Interviewer: A tryptophan on one of the target's strands stands out at this site, with both a framework residue and a CDR3 residue of the nanobody resting against it. The target is a bacterial terminase large subunit gp17-like C-terminal domain-containing protein, possibly just one domain of it.

Its sequence is: MTWVDIRTAYPNQWLIVEALEAYTDAQSQRILSRIAVIESCGDGGAAMKRYRELHNEYPSRELYFVHTSRQNLDIQERHWLGVRRGAAKVS

The starting nanobody is: QLQLVESGGGLVQAGGSMRLSCAASRNIKNFGMGWHRQAPGKQRELVAKIEYDFTDYADSVKGRFTISRDNTKNTVYLQMNSLKVEDTAVYYCAAFDYIYYESYWGQGTQVTVSS

A model of the two together, with the target as the first chain:
Amino acid sequence: MTWVDIRTAYPNQWLIVEALEAYTDAQSQRILSRIAVIESCGDGGAAMKRYRELHNEYPSRELYFVHTSRQNLDIQERHWLGVRRGAAKVS
Amino acid sequence: QLQLVESGGGLVQAGGSMRLSCAASRNIKNFGMGWHRQAPGKQRELVAKIEYDFTDYADSVKGRFTISRDNTKNTVYLQMNSLKVEDTAVYYCAAFDYIYYESYWGQGTQVTVSS
């Protein structure tokens, strides 16, 4: 699915998603072209907790916890919280 | 928009304690909150962060500093105990919006630890 497809199918929800196809552009933004929905979560705290569990068990999977109110799913590597993967882009 | 205002900094003797506060202009429930510091001639470094129910600390402050937040007051705190001269820095409050993936910074508050 694309991010637009996911936002349409899962409005106003916290999700765990996996990047199935992705690339990093010239601005060091991670562009996710094909995405799987792994789980729906009840709130942001539940999503964060579930993401941390899955990342610990499967560190090679490119997983994110995201809210579908986010218009663009452009990922930038971030260091302000000490997390590179799953970190948000500065918009 | 989110505005962050730090307070509580100042001069303190080594071995002393100080509490920093960061007042946010709106609800911070879905924000990651953190404290960074920048000493003269050094790069800004993460000191502590609180993300929902998870906290993390720089090794240099573990056991001495405690981050907490009160979502009903939209405020984040940094309790600093057993202060060292090396803790002298400008301390910045930072926030990260997990819904819209935007970051925000306060203006900073000076902490000076004298021997």

How do the two meet?

Designer: That tryptophan is target W80, which meets nanobody H36 and F96. CDR2 lies along a target helix carrying G44, G45, M48, K49 and R52, while CDR3 also reaches target W14, F65, H67 and R70. Numbering is sequential along each chain and follows no antibody scheme. Every structure and binding outcome here is a computer prediction, with nothing measured.

Interviewer: The first mutant pairs F96→V with Y98→L in CDR3. F96 rests on target W80 and L81, and Y98 on target W14 and F65. What happens?

Designer: It is predicted to bind far better and becomes the incumbent, the design that further substitutions build on. V96 keeps W80, L98 only grazes W14, and nanobody Y101 loses its hydrogen bond to the target F65 backbone. Those losses don't explain the gain. Smaller side chains may let the loop settle more easily, but neither substitution can be credited alone.

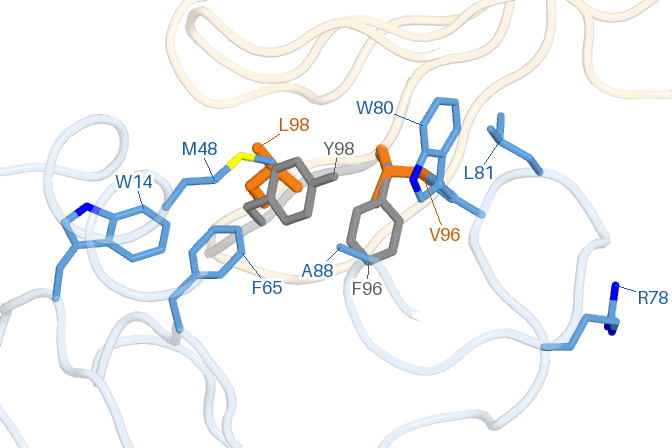
F96→V and Y98→L, with old side chains in gray, new ones in orange, and target residues including W14, F65, W80 and L81 in blue. Each close-up shows one of several predicted models, with close polar atoms joined by dashes; the text goes by what most predictions agree on, which may be fewer bonds.

Interviewer: In CDR1, N30 lightly brushes target W14 and G44. What does N30→Y do?

Designer: It scores far below the incumbent, and the nanobody can no longer be placed reliably. There is probably too little room for a ring here.

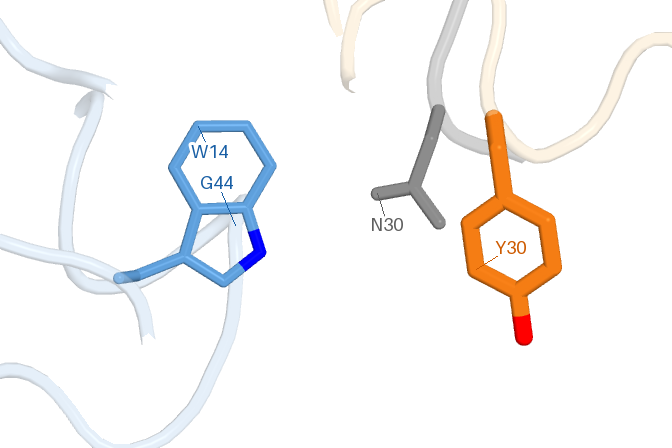
N30→Y beside target W14 and G44.

Interviewer: Y52 in CDR2 lies against target G44, G45 and M48. How about Y52→S?

Designer: That mutant is far less likely to bind, by the model, and its position on the target is uncertain. Glycines leave a flat stretch of helix that a ring can cover, and serine is presumably too small for that.

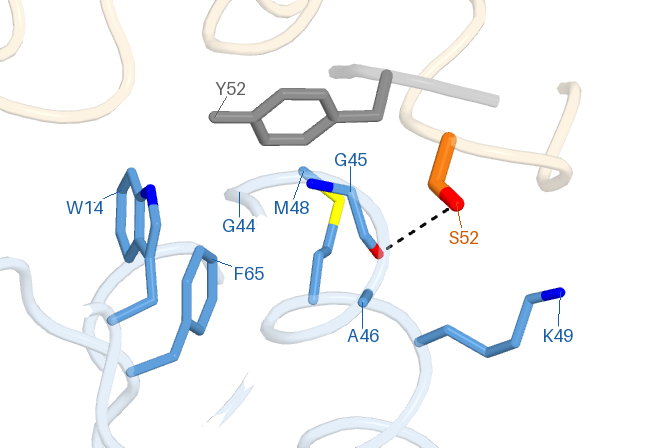
Y52→S with target G44, G45, M48 and their neighbours.

Interviewer: What about L98→F with Y101→D? L98 skims target W14, and Y101 leans on target R70.

Designer: The pair is predicted to bind worse. F98 meets target F65, while D101 stays against R70, forms salt bridges with target R70 and R78, and adds a backbone hydrogen bond to R78. The nanobody also shifts, so these attractive contacts may come at a cost to the overall fit. Either substitution could be responsible.

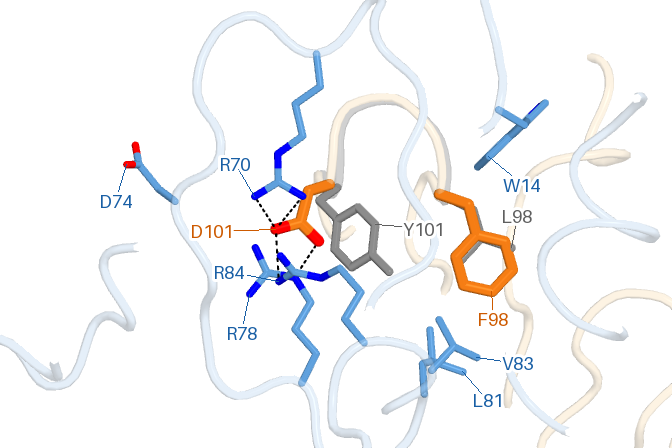
L98→F and Y101→D near target W14, R70 and R78.

Interviewer: G32 in CDR1 is just within reach of target W80. And G32→Y?

Designer: It is a far poorer predicted binder, with no dependable bound arrangement. A tyrosine where there was no side chain may crowd W80 or the nanobody's own loops.

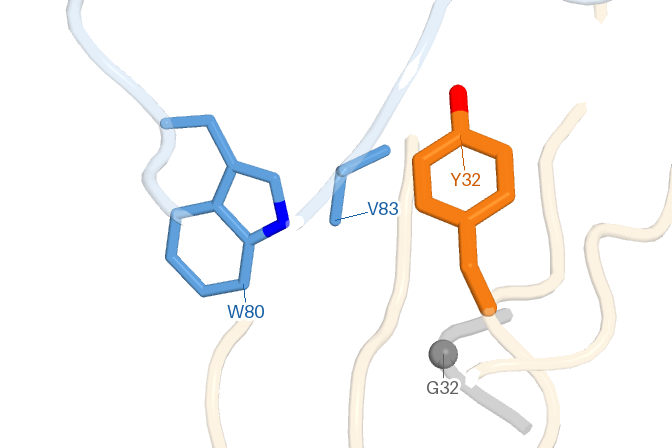
G32→Y with target W80 and V83.

Interviewer: Take F54→Y together with I99→P. F54 covers target M48, K49 and R52, and I99 sits against target W14 and H67.

Designer: Together they score far below the incumbent. Y54 keeps the same partners, but P99 moves to target F65 and V66 as the nanobody repositions. Nanobody D97 gains a salt bridge to target R70, L98 reaches target F65, and Y100 leaves target S69. Proline may reshape CDR3, though the added hydroxyl at 54 could also contribute.

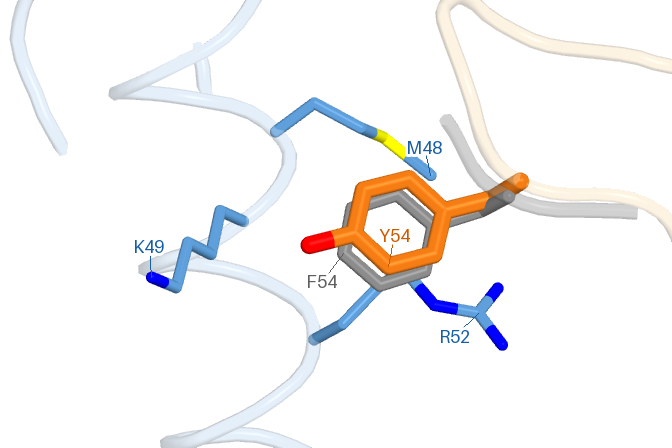
F54→Y against target M48, K49 and R52.

Interviewer: L98 has only that glancing contact with target W14. What comes of L98→N?

Designer: It is predicted to diminish binding greatly. N98 still grazes W14, but the nanobody moves, and its Y100 gains a backbone hydrogen bond to target R70. Asparagine is close to leucine in size, which suggests that hydrophobic character matters here, perhaps to hold the loop's shape.

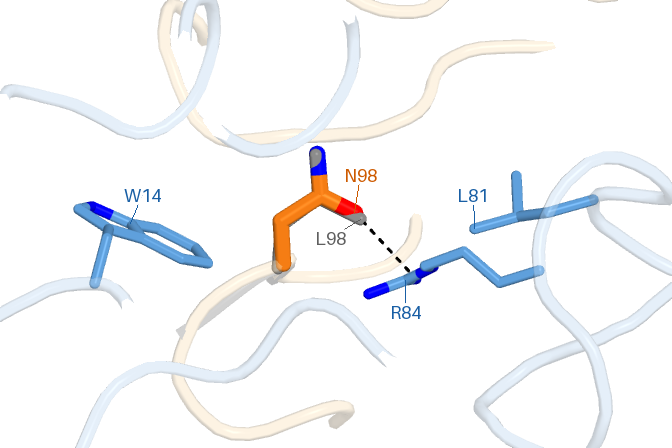
L98→N with target W14, L81 and R84.

Interviewer: The nanobody's own K49, in CDR2, lies along target W80 and L81. How does K49→F fare?

Designer: It is a poorer predicted binder. F49 keeps W80 but loses L81. Nanobody E51 gains a salt bridge to target R85, while F54 loses target K49. A rigid ring may fit this spot less well than lysine's flexible chain.

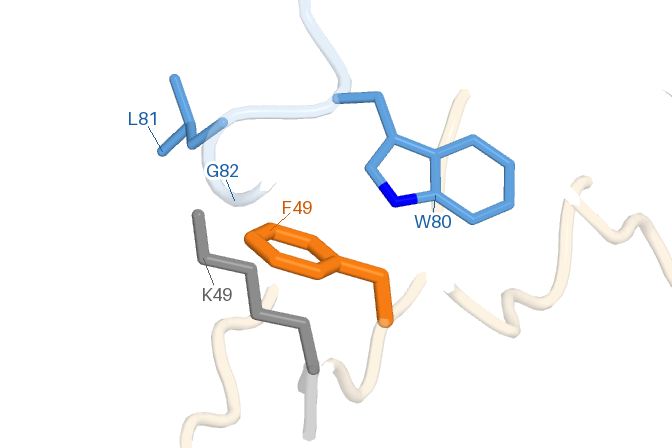
Nanobody K49→F beside target W80, L81 and G82.

Interviewer: Back to Y52, over target G44, G45 and M48. What about Y52→M?

Designer: It is predicted to bind far worse, and no trustworthy placement emerges. Hydrophobicity alone seems insufficient, perhaps because methionine has no flat face to lay over the glycines.

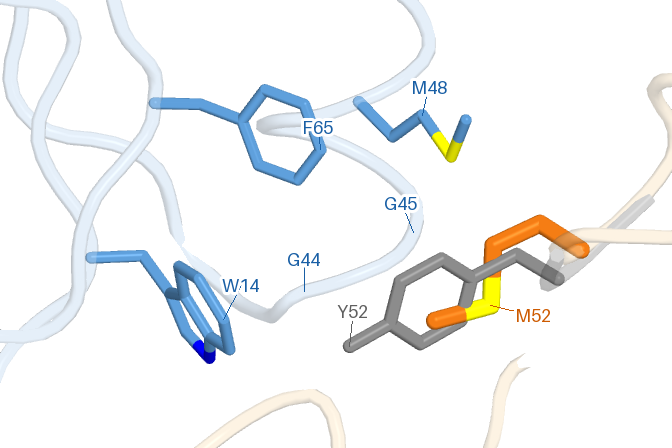
Y52→M near target G44, G45 and M48.

Interviewer: And F54→M, where the ring contacts target M48, K49 and R52?

Designer: That scores far below the incumbent. M54 holds M48 and R52 but loses target K49, and the nanobody shifts. The broad ring probably spans methionine and the carbon stems of lysine and arginine better than a narrow chain does.

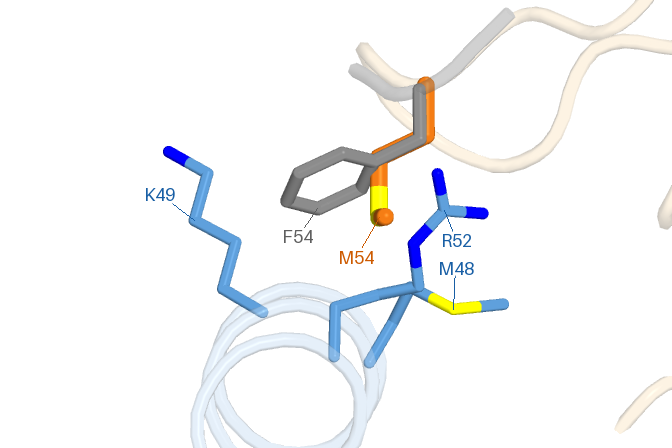
F54→M with target M48, K49 and R52.

Interviewer: Nearby, nanobody E51 rests on target M48. What follows from E51→Y?

Designer: It scores about level with the incumbent and is not carried forward. Y51 touches target M48, F65 and L81. In the shifted complex, nanobody K49 hydrogen-bonds to the backbones of target W80 and L81, Y101 reaches target V83, and F54 loses target K49. Gains and losses may cancel.

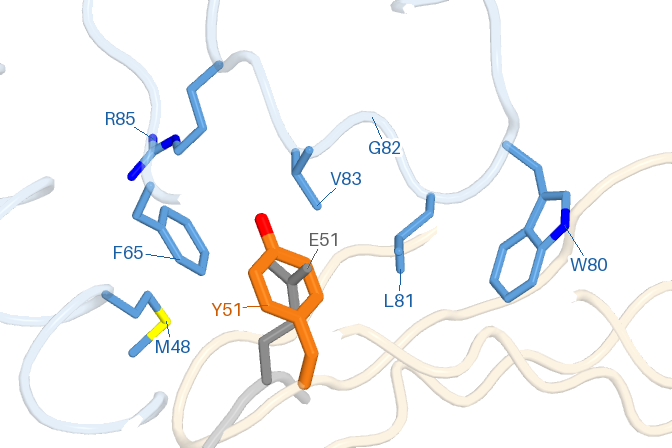
E51→Y among target M48, F65, W80 and L81.

Interviewer: Consider I99→T with S103→T. I99 contacts target W14 and H67, while S103 has no consistent partner on the target.

Designer: This mutant is much less likely to bind, by the model. The nanobody moves, and T99 keeps H67 and makes a backbone-to-backbone hydrogen bond with target R70, but loses W14. T103 still has no partner. Lost hydrophobic packing at 99 is the likelier cause, although the pairing leaves that open.

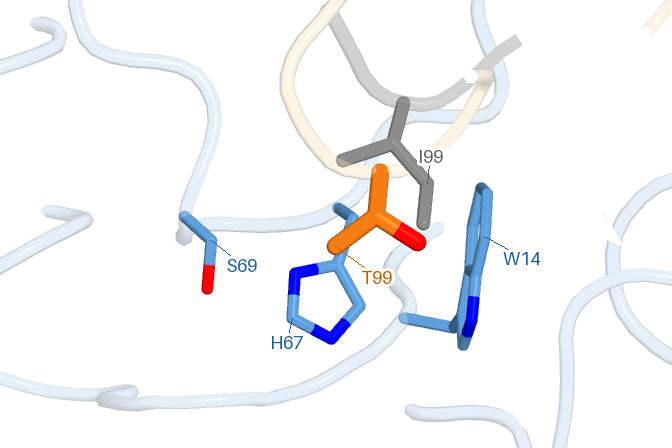
I99→T with target W14, H67 and S69.

Interviewer: What does L98→D do, at the edge of target W14?

Designer: It is predicted to diminish binding sharply, leaving the complex poorly defined. As with asparagine, a polar group seems unwelcome, and partly burying a charge would be costly.

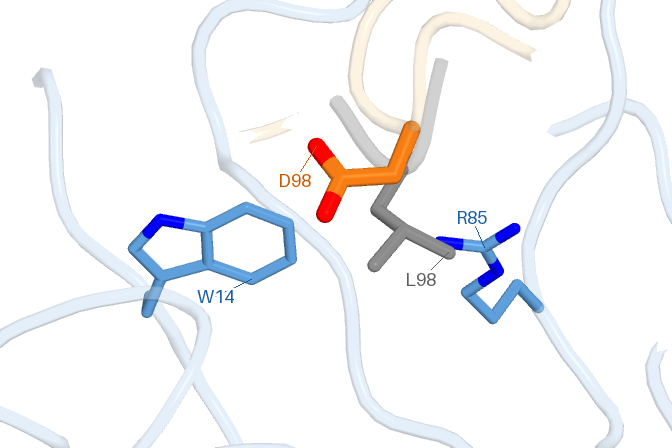
L98→D with target W14 and R85.

Interviewer: How about K49→L with A94→R? Both of the old nanobody residues touch target W80, and K49 also meets target L81.

Designer: The mutant is predicted to bind worse. L49 has no lasting contact, R94 only brushes target V90 and S91, and F54 loses target K49 as the nanobody shifts. Both positions give up W80, which may explain the drop, but their effects can't be separated.

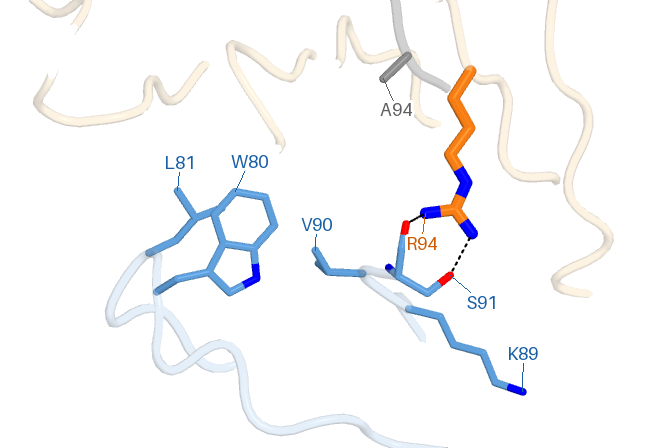
A94→R near target W80, V90 and S91.

Interviewer: N30 still sits lightly against target W14 and G44. What happens with N30→D?

Designer: It is predicted to boost binding, and this mutant becomes the incumbent. D30 makes the same faint contacts, so they don't explain the gain. Aspartate keeps asparagine's shape, and its charge might act at longer range or steady CDR1.

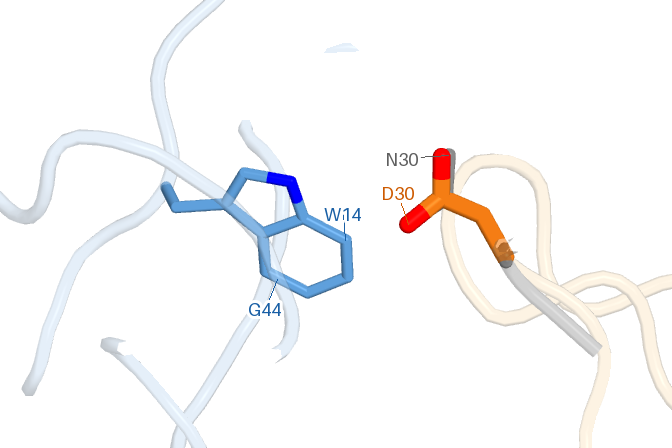
N30→D beside target W14 and G44.

Interviewer: In this incumbent, nanobody K49 leans on target W80. And K49→E?

Designer: It scores below the incumbent. The nanobody shifts, and E49 leaves W80, just skimming target L81 and V83. Lysine's long chain and positive charge may both suit a tryptophan ring better than a carboxylate does.

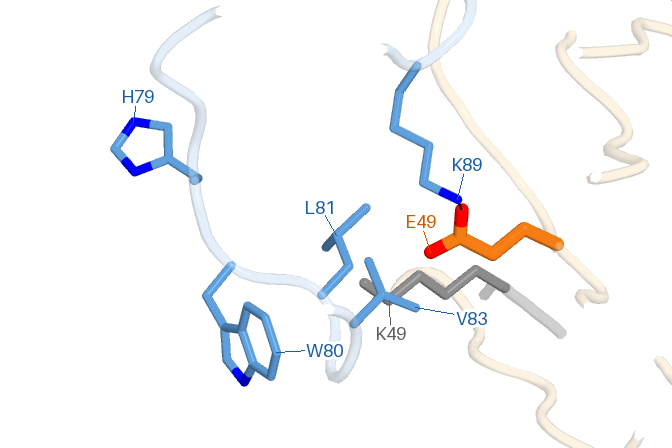
Nanobody K49→E near target W80, L81 and V83.

Interviewer: V96 also touches target W80. How does V96→L do?

Designer: It is a better predicted binder and takes over as the incumbent. Yet L96 has no persistent target contact, so the interface offers no explanation. Leucine may improve packing within the nanobody.

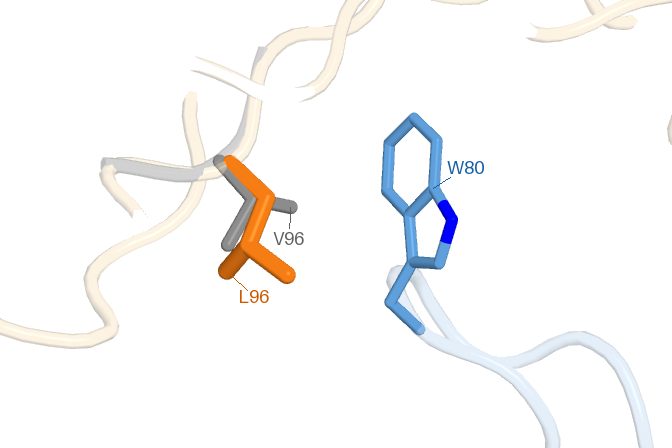
V96→L with target W80.

Interviewer: What about Y52→H, at the ring covering target G44, G45 and M48?

Designer: It is predicted to bind far worse. H52 keeps those partners, but nanobody F54 loses target K49. Taken with serine and methionine, this suggests that the patch needs a large aromatic face, which the smaller, more polar histidine doesn't supply.

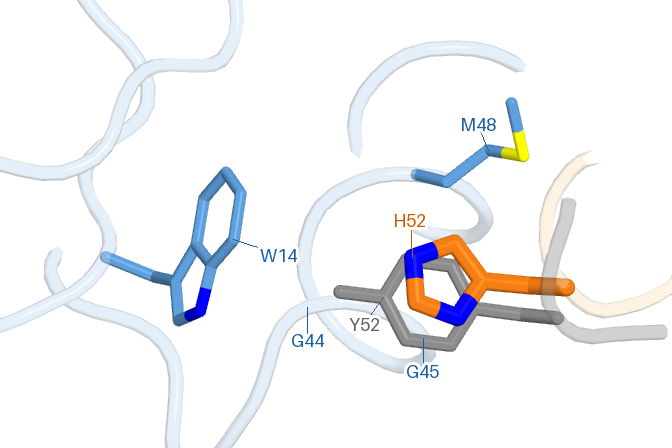
Y52→H with target W14, G44, G45 and M48.

Interviewer: Which design comes out on top?

Designer: The one carrying N30→D, F96→L and Y98→L relative to the start. It is predicted to bind far better than the starting nanobody, with a confidently modelled interface.

Its sequence is: QLQLVESGGGLVQAGGSMRLSCAASRNIKDFGMGWHRQAPGKQRELVAKIEYDFTDYADSVKGRFTISRDNTKNTVYLQMNSLKVEDTAVYYCAALDLIYYESYWGQGTQVTVSS

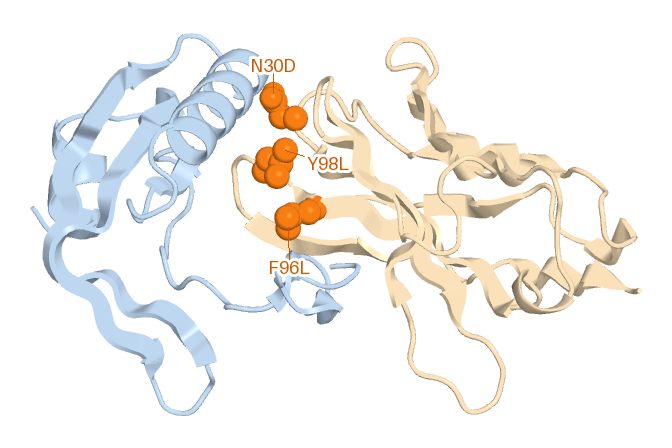
The whole final complex, with the target in pale blue, the nanobody in pale orange, and the changed side chains D30, L96 and L98 as orange spheres.

Interviewer: So what does this target want from a binder?

Designer: The predictions favor aromatic rings against its helix: tyrosine at nanobody position 52 over target G44, G45 and M48, and phenylalanine at 54 across target M48, K49 and R52. They favor lysine at nanobody position 49 against target W80, while 51, on target M48, accepts glutamate or tyrosine. In CDR3, the preferred design has hydrophobic I99 against target W14 and H67, with its backbone hydrogen-bonded to that of target R70. Nanobody Y100 and Y101 rest on target S69 and R70, respectively.

Positions with little direct contact matter too: the predictions favor leucine at 96 and 98, and aspartate at 30. They disfavor tyrosine at 30 or 32, small polar residues at 98, and giving up the large rings at 52 and 54. Nor do they reliably reward extra salt bridges or hydrogen bonds when the existing packing is disturbed.